Client: How does a minibinder grip a site made mostly of β-strands, where greasy and aromatic side chains lie among charged ones? The target is the putative tail fiber protein gp53-like C-terminal domain-containing protein from Brucella pseudogrignonensis.

Target sequence, possibly a single domain: MGGVDNAAYKKLPGGLIFQTGSVTQTGTDYRINFPSAFPTACMWVKARSTYPIEGIQYLGIATTGKTASGVDIRVRNMVNGGTVQPQGSVPVEWFAVGY

Starting binder: SEEFFDESGEPNEAYRELLVEALDKVLDELESNGGNLEKIAEILKDIVKRVPSKKGKKTAVEVVAWAMEVLYGENPEKVEKIMEEVYKVIEEE

Computed backbone of the complex, before any changes:
Amino acid sequence: MGGVDNAAYKKLPGGLIFQTGSVTQTGTDYRINFPSAFPTACMWVKARSTYPIEGIQYLGIATTGKTASGVDIRVRNMVNGGTVQPQGSVPVEWFAVGY
Amino acid sequence: SEEFFDESGEPNEAYRELLVEALDKVLDELESNGGNLEKIAEILKDIVKRVPSKKGKKTAVEVVAWAMEVLYGENPEKVEKIMEEVYKVIEEE
């Protein structure tokens, strides 16, 4: 199951906000928009996948360029002892904290 | 005013940095070693000792607990046991 946005949003005392969601895109380099932009800043974001990895593959999901409104996702793999390659159509789960 | 919250009650830069450290260290432990309970509890105890406010300590525990359960699918009972141990340290201060 790919491409479904299963977002959750939670406010805590002190102005902290948590958001989570999931995304699957055919591309390997893309930006997600948080369901609700943080009023001030995204201070932390992590992304991962539960996509099954066969024995000689490693799946790497990087985040970069975080802003109050979103973050860039990069999906890569390494197969057969080769170089890092783009990997599309991987479900990505993300978690962001900010205020 | 407390050291880690500004006049409006929002977390200041120092507290935000400690929270990021807690999230990074705990989640790295979950990814690398499958979630050694003792190690996670030690990481959190170290972080909360460096936060002067009980409110700040408890908030950090809640954020990390939620990240463990929601993002990494950790067993709620396992997470609760870790957090109970950390809460005891918080209450001793």
């Amino acid at each position: 199951m790919g491409g479904v946005d299963n977002a959750a949003y939670k406010k805590l005392p002190g102005g902290l906000i948590f958001q989570t969601g999931s995304v699957t895109q055919t591309g390997t380099d893309y930006r997600i928009n948080f369901p609700s932009a943080f009023p001030t800043a995204c201070m932390w974001v992590k992304a991962r996948s539960t996509y099954p990895i066969e024995g000689i593959q490693y799946l790497g999901i990087a985040t970069t360029g975080k802003t109050a409104s979103g973050v860039d996702i990069r999906v890569r793999n390494m197969v057969n002892g080769g170089t890092v390659q783009p990997q599309g159509s991987v479900p990505v789960e993300w978690f962001a904290v900010g205020y | 005013s407390e050291e880690f919250f500004d006049e409006s009650g929002e977390p200041n830069e120092a507290y935000r940095e400690l929270l990021v450290e807690a999230l990074d260290k705990v989640l790295d432990e979950l990814e690398s070693n499958g979630g050694n309970l003792e190690k996670i509890a030690e990481i959190l105890k170290d972080i909360v000792k460096r936060v002067p406010s009980k409110k700040g300590k408890k908030t950090a525990v809640e954020v990390v607990a939620w990240a463990m359960e929601v993002l990494y699918g950790e067993n709620p009972e396992k997470v609760e046991k870790i957090m109970e141990e950390v809460y005891k340290v918080i209450e001793e201060e």

Consultant: It has to cover the nonpolar surface without stranding the charges. Every structure and outcome here is predicted, and no binding is measured. Initially, the binder's helix 1 lies against target M43, W44 and Y99, and helix 3 against target K10, F18, K46, R48 and F95.

Client: Taking that binder as the parent sequence, what does P11->L/A67->I do?

Consultant: It scores about level, so the parent sequence stays. Loop residue 11 trades target L16 for M43 and Y99, while residue 67 in helix 3 trades target F95 for F18. The binder moves, apparently exchanging one set of nonpolar contacts for another.

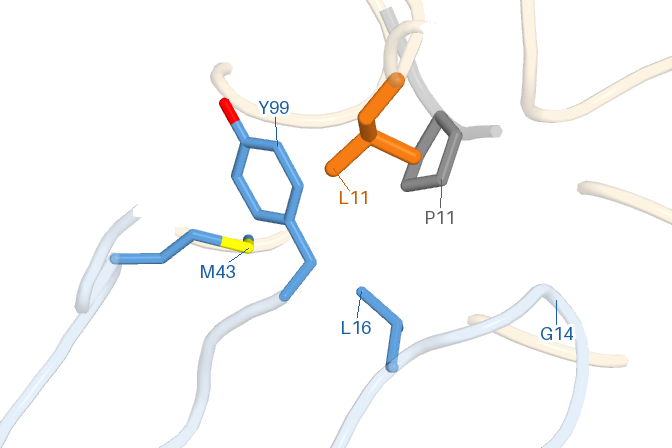
P11->L with target G14, L16, M43 and Y99; in close-ups, old side chains are gray, new ones orange and target residues blue. These views use one predicted model apiece and draw its polar contacts as dashes; the text follows the consensus of the predictions, so the two can differ.

Client: And G9->E/E31->Q?

Consultant: The score is essentially unchanged, and neither is kept. Loop residue 9 only grazes target G14 either way. Neutralizing E31 in helix 1 removes its salt bridge to target K46, and binder Y72 leaves target R48, so both contacts look dispensable.

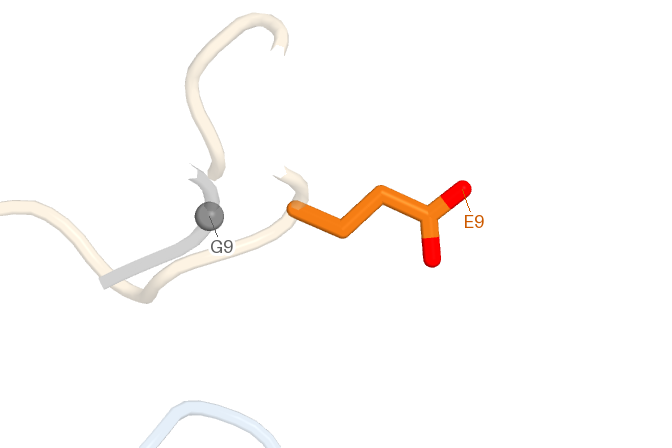
G9->E, with no target residue near enough to draw.

Client: What about E62->H alone?

Consultant: This mutant scores above the parent sequence and replaces it. In helix 3, glutamate has no consistent partner, whereas histidine brushes target L12. Removing a charge beside a nonpolar patch may help, but so faint a contact explains little.

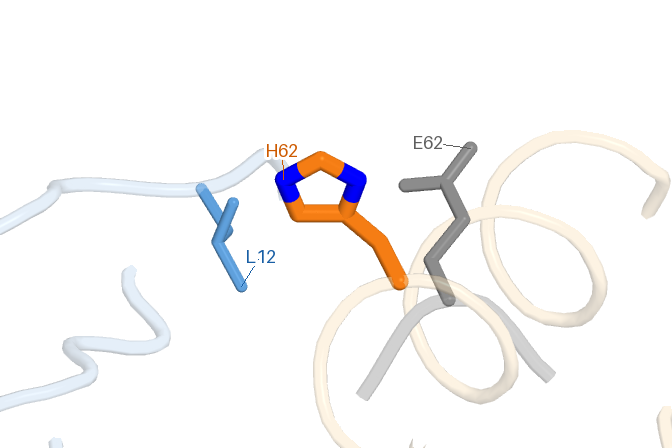
E62->H beside target L12.

Client: How does E10->S/V20->Y fare?

Consultant: Far below the parent sequence, with no reliable placement on the target. Loop residue E10 normally rests against target Y99, and V20 in helix 1 against M43 and W44. Tyrosine may overfill valine's space, though shortening residue 10 could also matter.

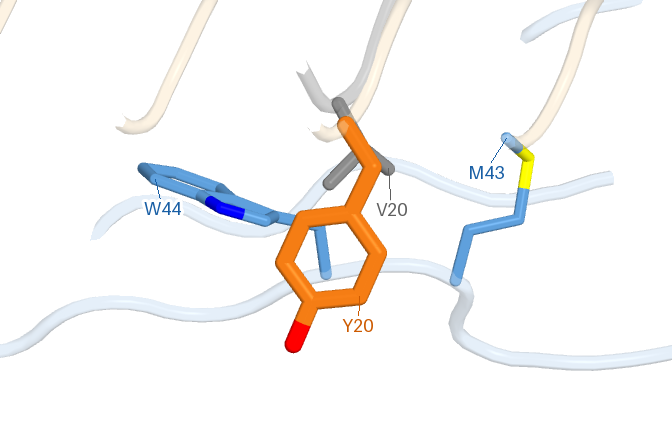
V20->Y with target M43 and W44.

Client: What follows from V70->I/L71->F?

Consultant: It scores below the parent sequence. In helix 3, residue 70 loses target F95 and hardly reaches T20. F71 retains leucine's contacts, including the backbone hydrogen bond to target R48, and spreads to A47 and E93. Touching more residues need not mean fitting better.

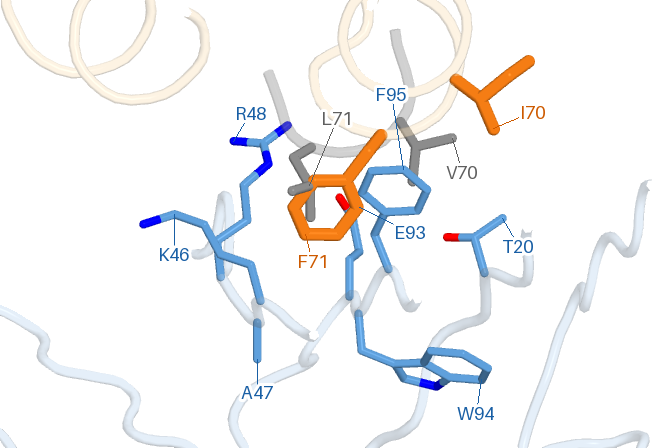
V70->I/L71->F with target T20, K46, R48, E93 and F95.

Client: Suppose we make D24->S/V63->A.

Consultant: That lands below the parent sequence. Serine in helix 1 still touches target W44 but lacks aspartate's hydrogen bond. Alanine in helix 3 loses valine's light contact with target L12, F95 and V97. The binder docks differently, and either loss could be responsible.

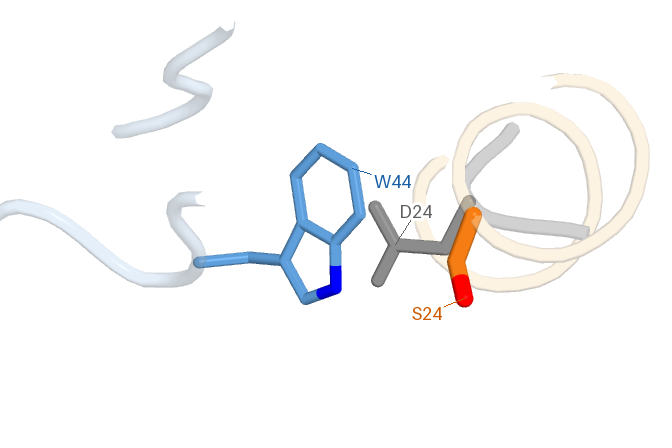
D24->S with target W44, the old binder overlaid on the new pose.

Client: And D24->Y/L71->V?

Consultant: The mutant scores far below the parent sequence, and its position is uncertain. Tyrosine replaces the carboxylate that hydrogen-bonds to target W44 with a bulky ring. Valine, shorter and less suited to helices, may not reach target K46, W94 and F95 as leucine does.

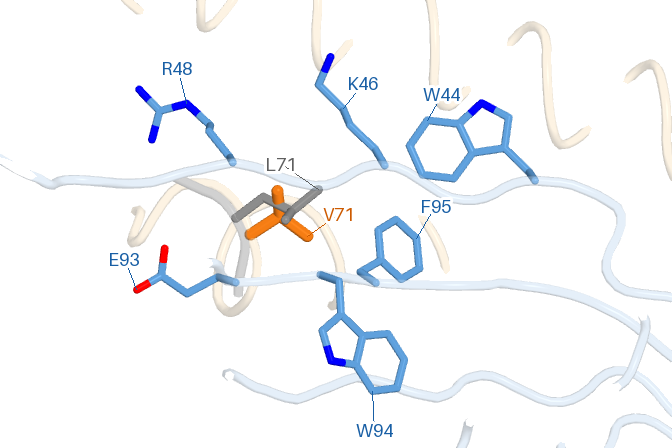
L71->V overlaid on the earlier pose, with target K46, R48, W94 and F95.

Client: What happens with E10->L/V63->R?

Consultant: It falls far below the parent sequence, and no dependable complex emerges. Leucine removes the charge beside target Y99, while arginine brings a long, charged chain to where valine skims target L12, F95 and V97. This pair cannot separate those effects.

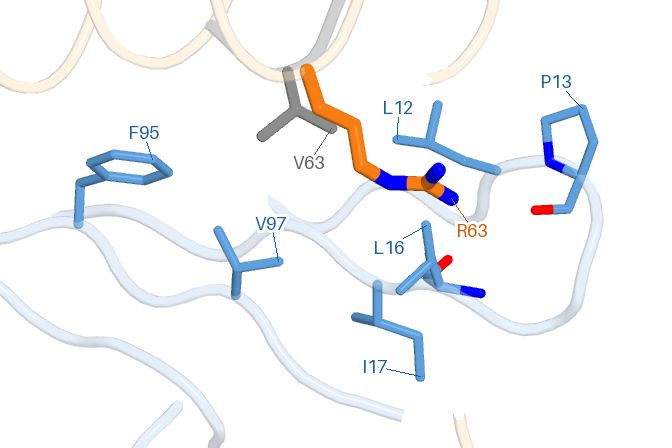
V63->R overlaid on the earlier pose, with target L12, F95 and V97.

Client: How about V20->E/L27->Q?

Consultant: Its score is far below the parent sequence's, with the docking unresolved. In helix 1, V20 covers target M43 and W44, and L27 covers W44 and K46. Burying polar replacements there would probably cost hydration with little in return.

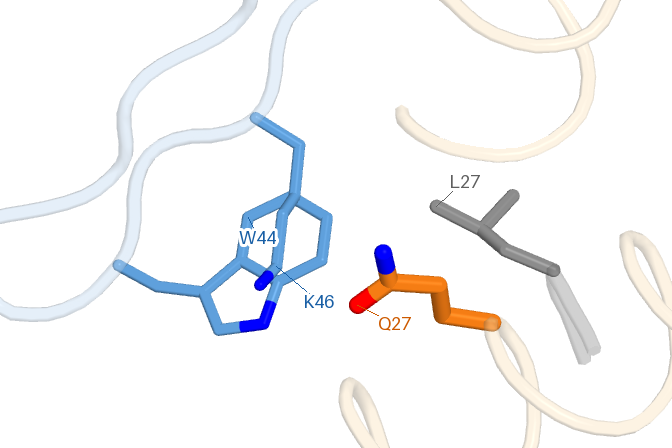
L27->Q with target W44 and K46.

Client: What does W66->A/A67->M give?

Consultant: It scores above the parent sequence, and both swaps carry forward. In helix 3, residue 66 gives up target K10 and L12 but keeps F18, while residue 67 moves from F95 to F18 and W44. Trading the large ring for a flexible neighbor may let the helix settle differently. As the binder shifts, its L23 reaches target V97, T59 reaches P13, and D24 forms a salt bridge with K46. Binder L71 loses target K46, W94 and the hydrogen bond to R48.

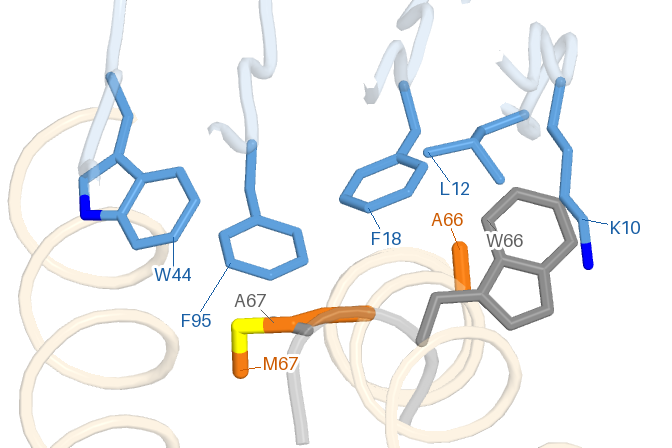
W66->A/A67->M with target K10, L12, F18, W44 and F95.

Client: On that background, what about V63->R alone?

Consultant: Far below the parent sequence, without a trustworthy pose. Valine now nestles against target L12 and V97, which offer a charge no partner. This swap is damaging by itself here, so it may also explain the earlier result with E10->L.

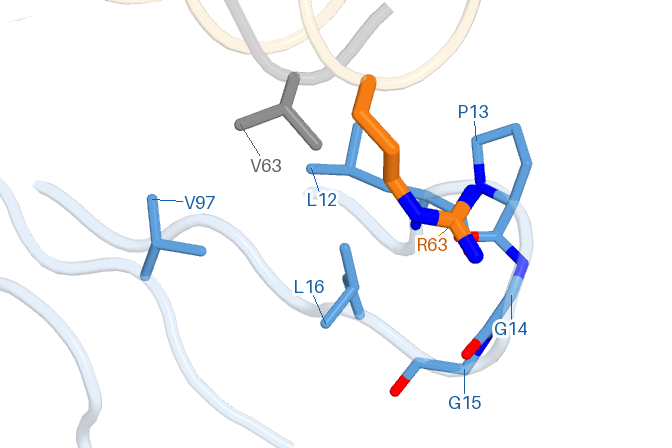
V63->R overlaid on the earlier pose, with target L12, P13 and V97.

Client: And M67->W?

Consultant: This also scores far below the parent sequence, leaving the arrangement in doubt. Methionine can bend to fit against target F18 and W44, where a rigid double ring probably lacks room.

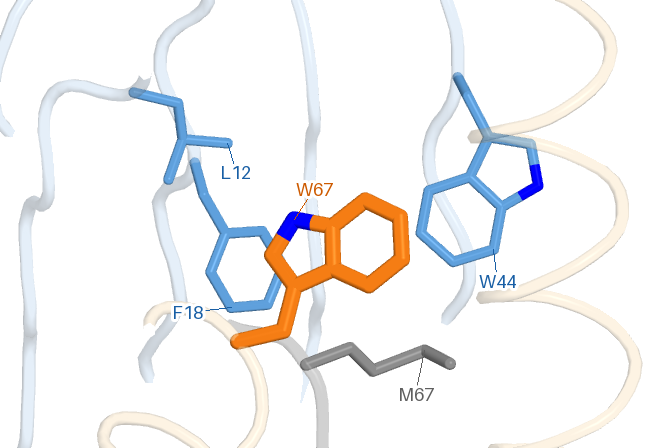
M67->W with target L12, F18 and W44.

Client: Where does R16->Y/H62->Y come out?

Consultant: It ends up far below the parent sequence. The tyrosines preserve contact with target M43 from helix 1 and P13 from helix 3, but arginine's hydrogen bond to target Y99 disappears. The binder shifts: its E10 and P11 leave Y99, and L19 leaves M43. New contacts around target P13 and G14 seemingly fail to compensate.

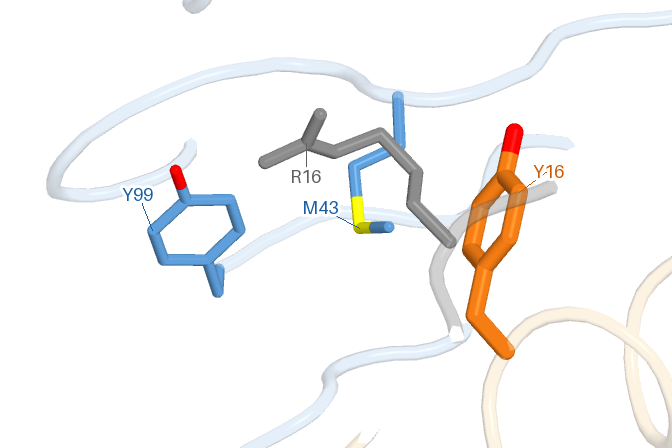
R16->Y with target M43 and Y99.

Client: What of A66->G/M67->Y?

Consultant: That mutant scores below the parent sequence. Glycine loses target F18, only skims K10 and L12, and may loosen the helix. Tyrosine keeps F18 but exchanges W44 for L12. The binder slides, and its E10, P11 and R16 let go of target Y99.

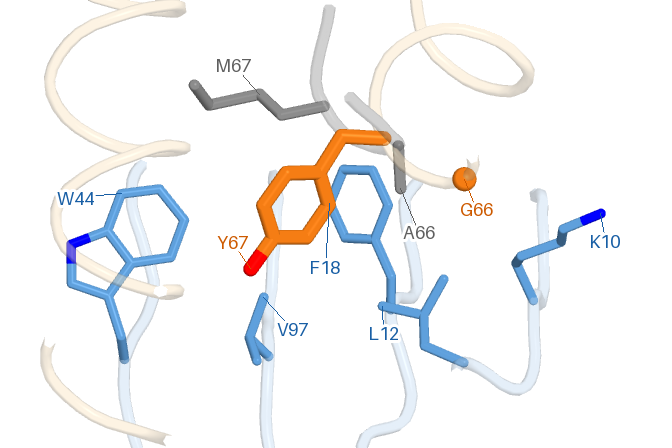
A66->G/M67->Y with target K10, L12, F18 and W44.

Client: How does E42->R/V70->H compare?

Consultant: It scores above the parent sequence and takes over. Residue 42 in helix 2 has no lasting target contact either way. H70 keeps valine's contacts with target F18 and T20 and adds a hydrogen bond to E93. Binder L27 also gains target F95, and L71 gains R48. Histidine plausibly suits this boundary between nonpolar and charged surface, although neither swap is tested alone.

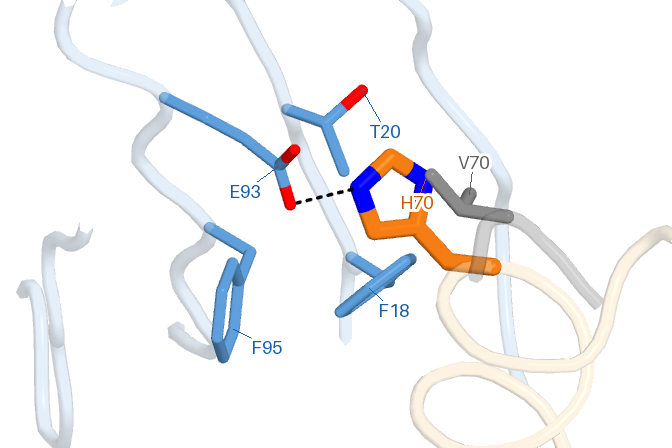
V70->H with target F18, T20, E93 and F95.

Client: And N12->I/T59->A?

Consultant: The result is far below the parent sequence. Loop residue 12 has no regular target partner before or after. In helix 3, threonine rests on target P13, whereas alanine just brushes P13 and L16. Binder H70 loses target F18 and L71 loses R48, while E10 gains a hydrogen bond to Y99. These contacts hardly account for so large a drop.

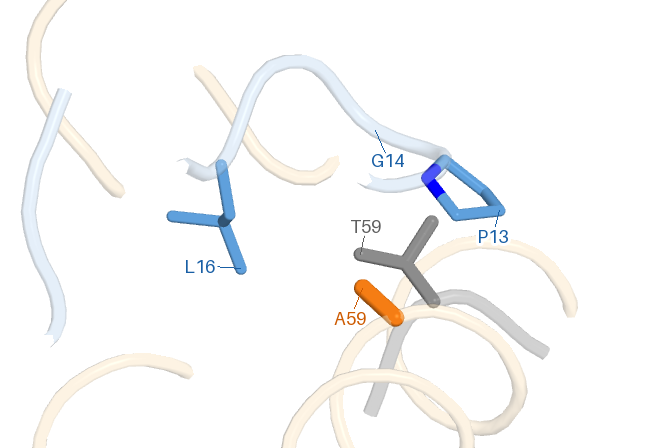
T59->A with target P13, G14 and L16.

Client: Which design is best overall?

Consultant: The one carrying E42->R/E62->H/W66->A/A67->M/V70->H. It scores far above the start, and its interface is predicted with confidence.

Its sequence: SEEFFDESGEPNEAYRELLVEALDKVLDELESNGGNLEKIARILKDIVKRVPSKKGKKTAVHVVAAMMEHLYGENPEKVEKIMEEVYKVIEEE

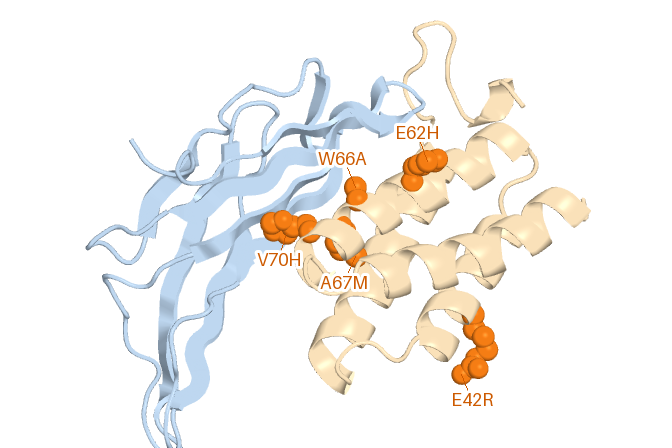
The final complex, with the target pale blue, the binder pale orange and side chains changed from the start as orange spheres.

Client: So what does this target want?

Consultant: The predictions favor an aliphatic center with polar partners around it. Binder L19, V20, L23 and L27 cover target M43, W44, F95 and V97. Helix 3 supplies compact V63 against target L12 and V97, small A66 and flexible M67 against F18, and L71 against R48 and F95.

Around these, the favored design has T59 and H62 beside target P13, and E10 and P11 beside Y99. Its polar partners are R16 for target Y99, D24 for W44 and K46, E69 for K10, and H70 for E93.

The clearest things to avoid are arginine at binder position 63 and tryptophan at 67. Paired swaps also caution against polar replacements at 20 and 27, tyrosine at 20, and giving up the hydrogen bonds of R16 and D24.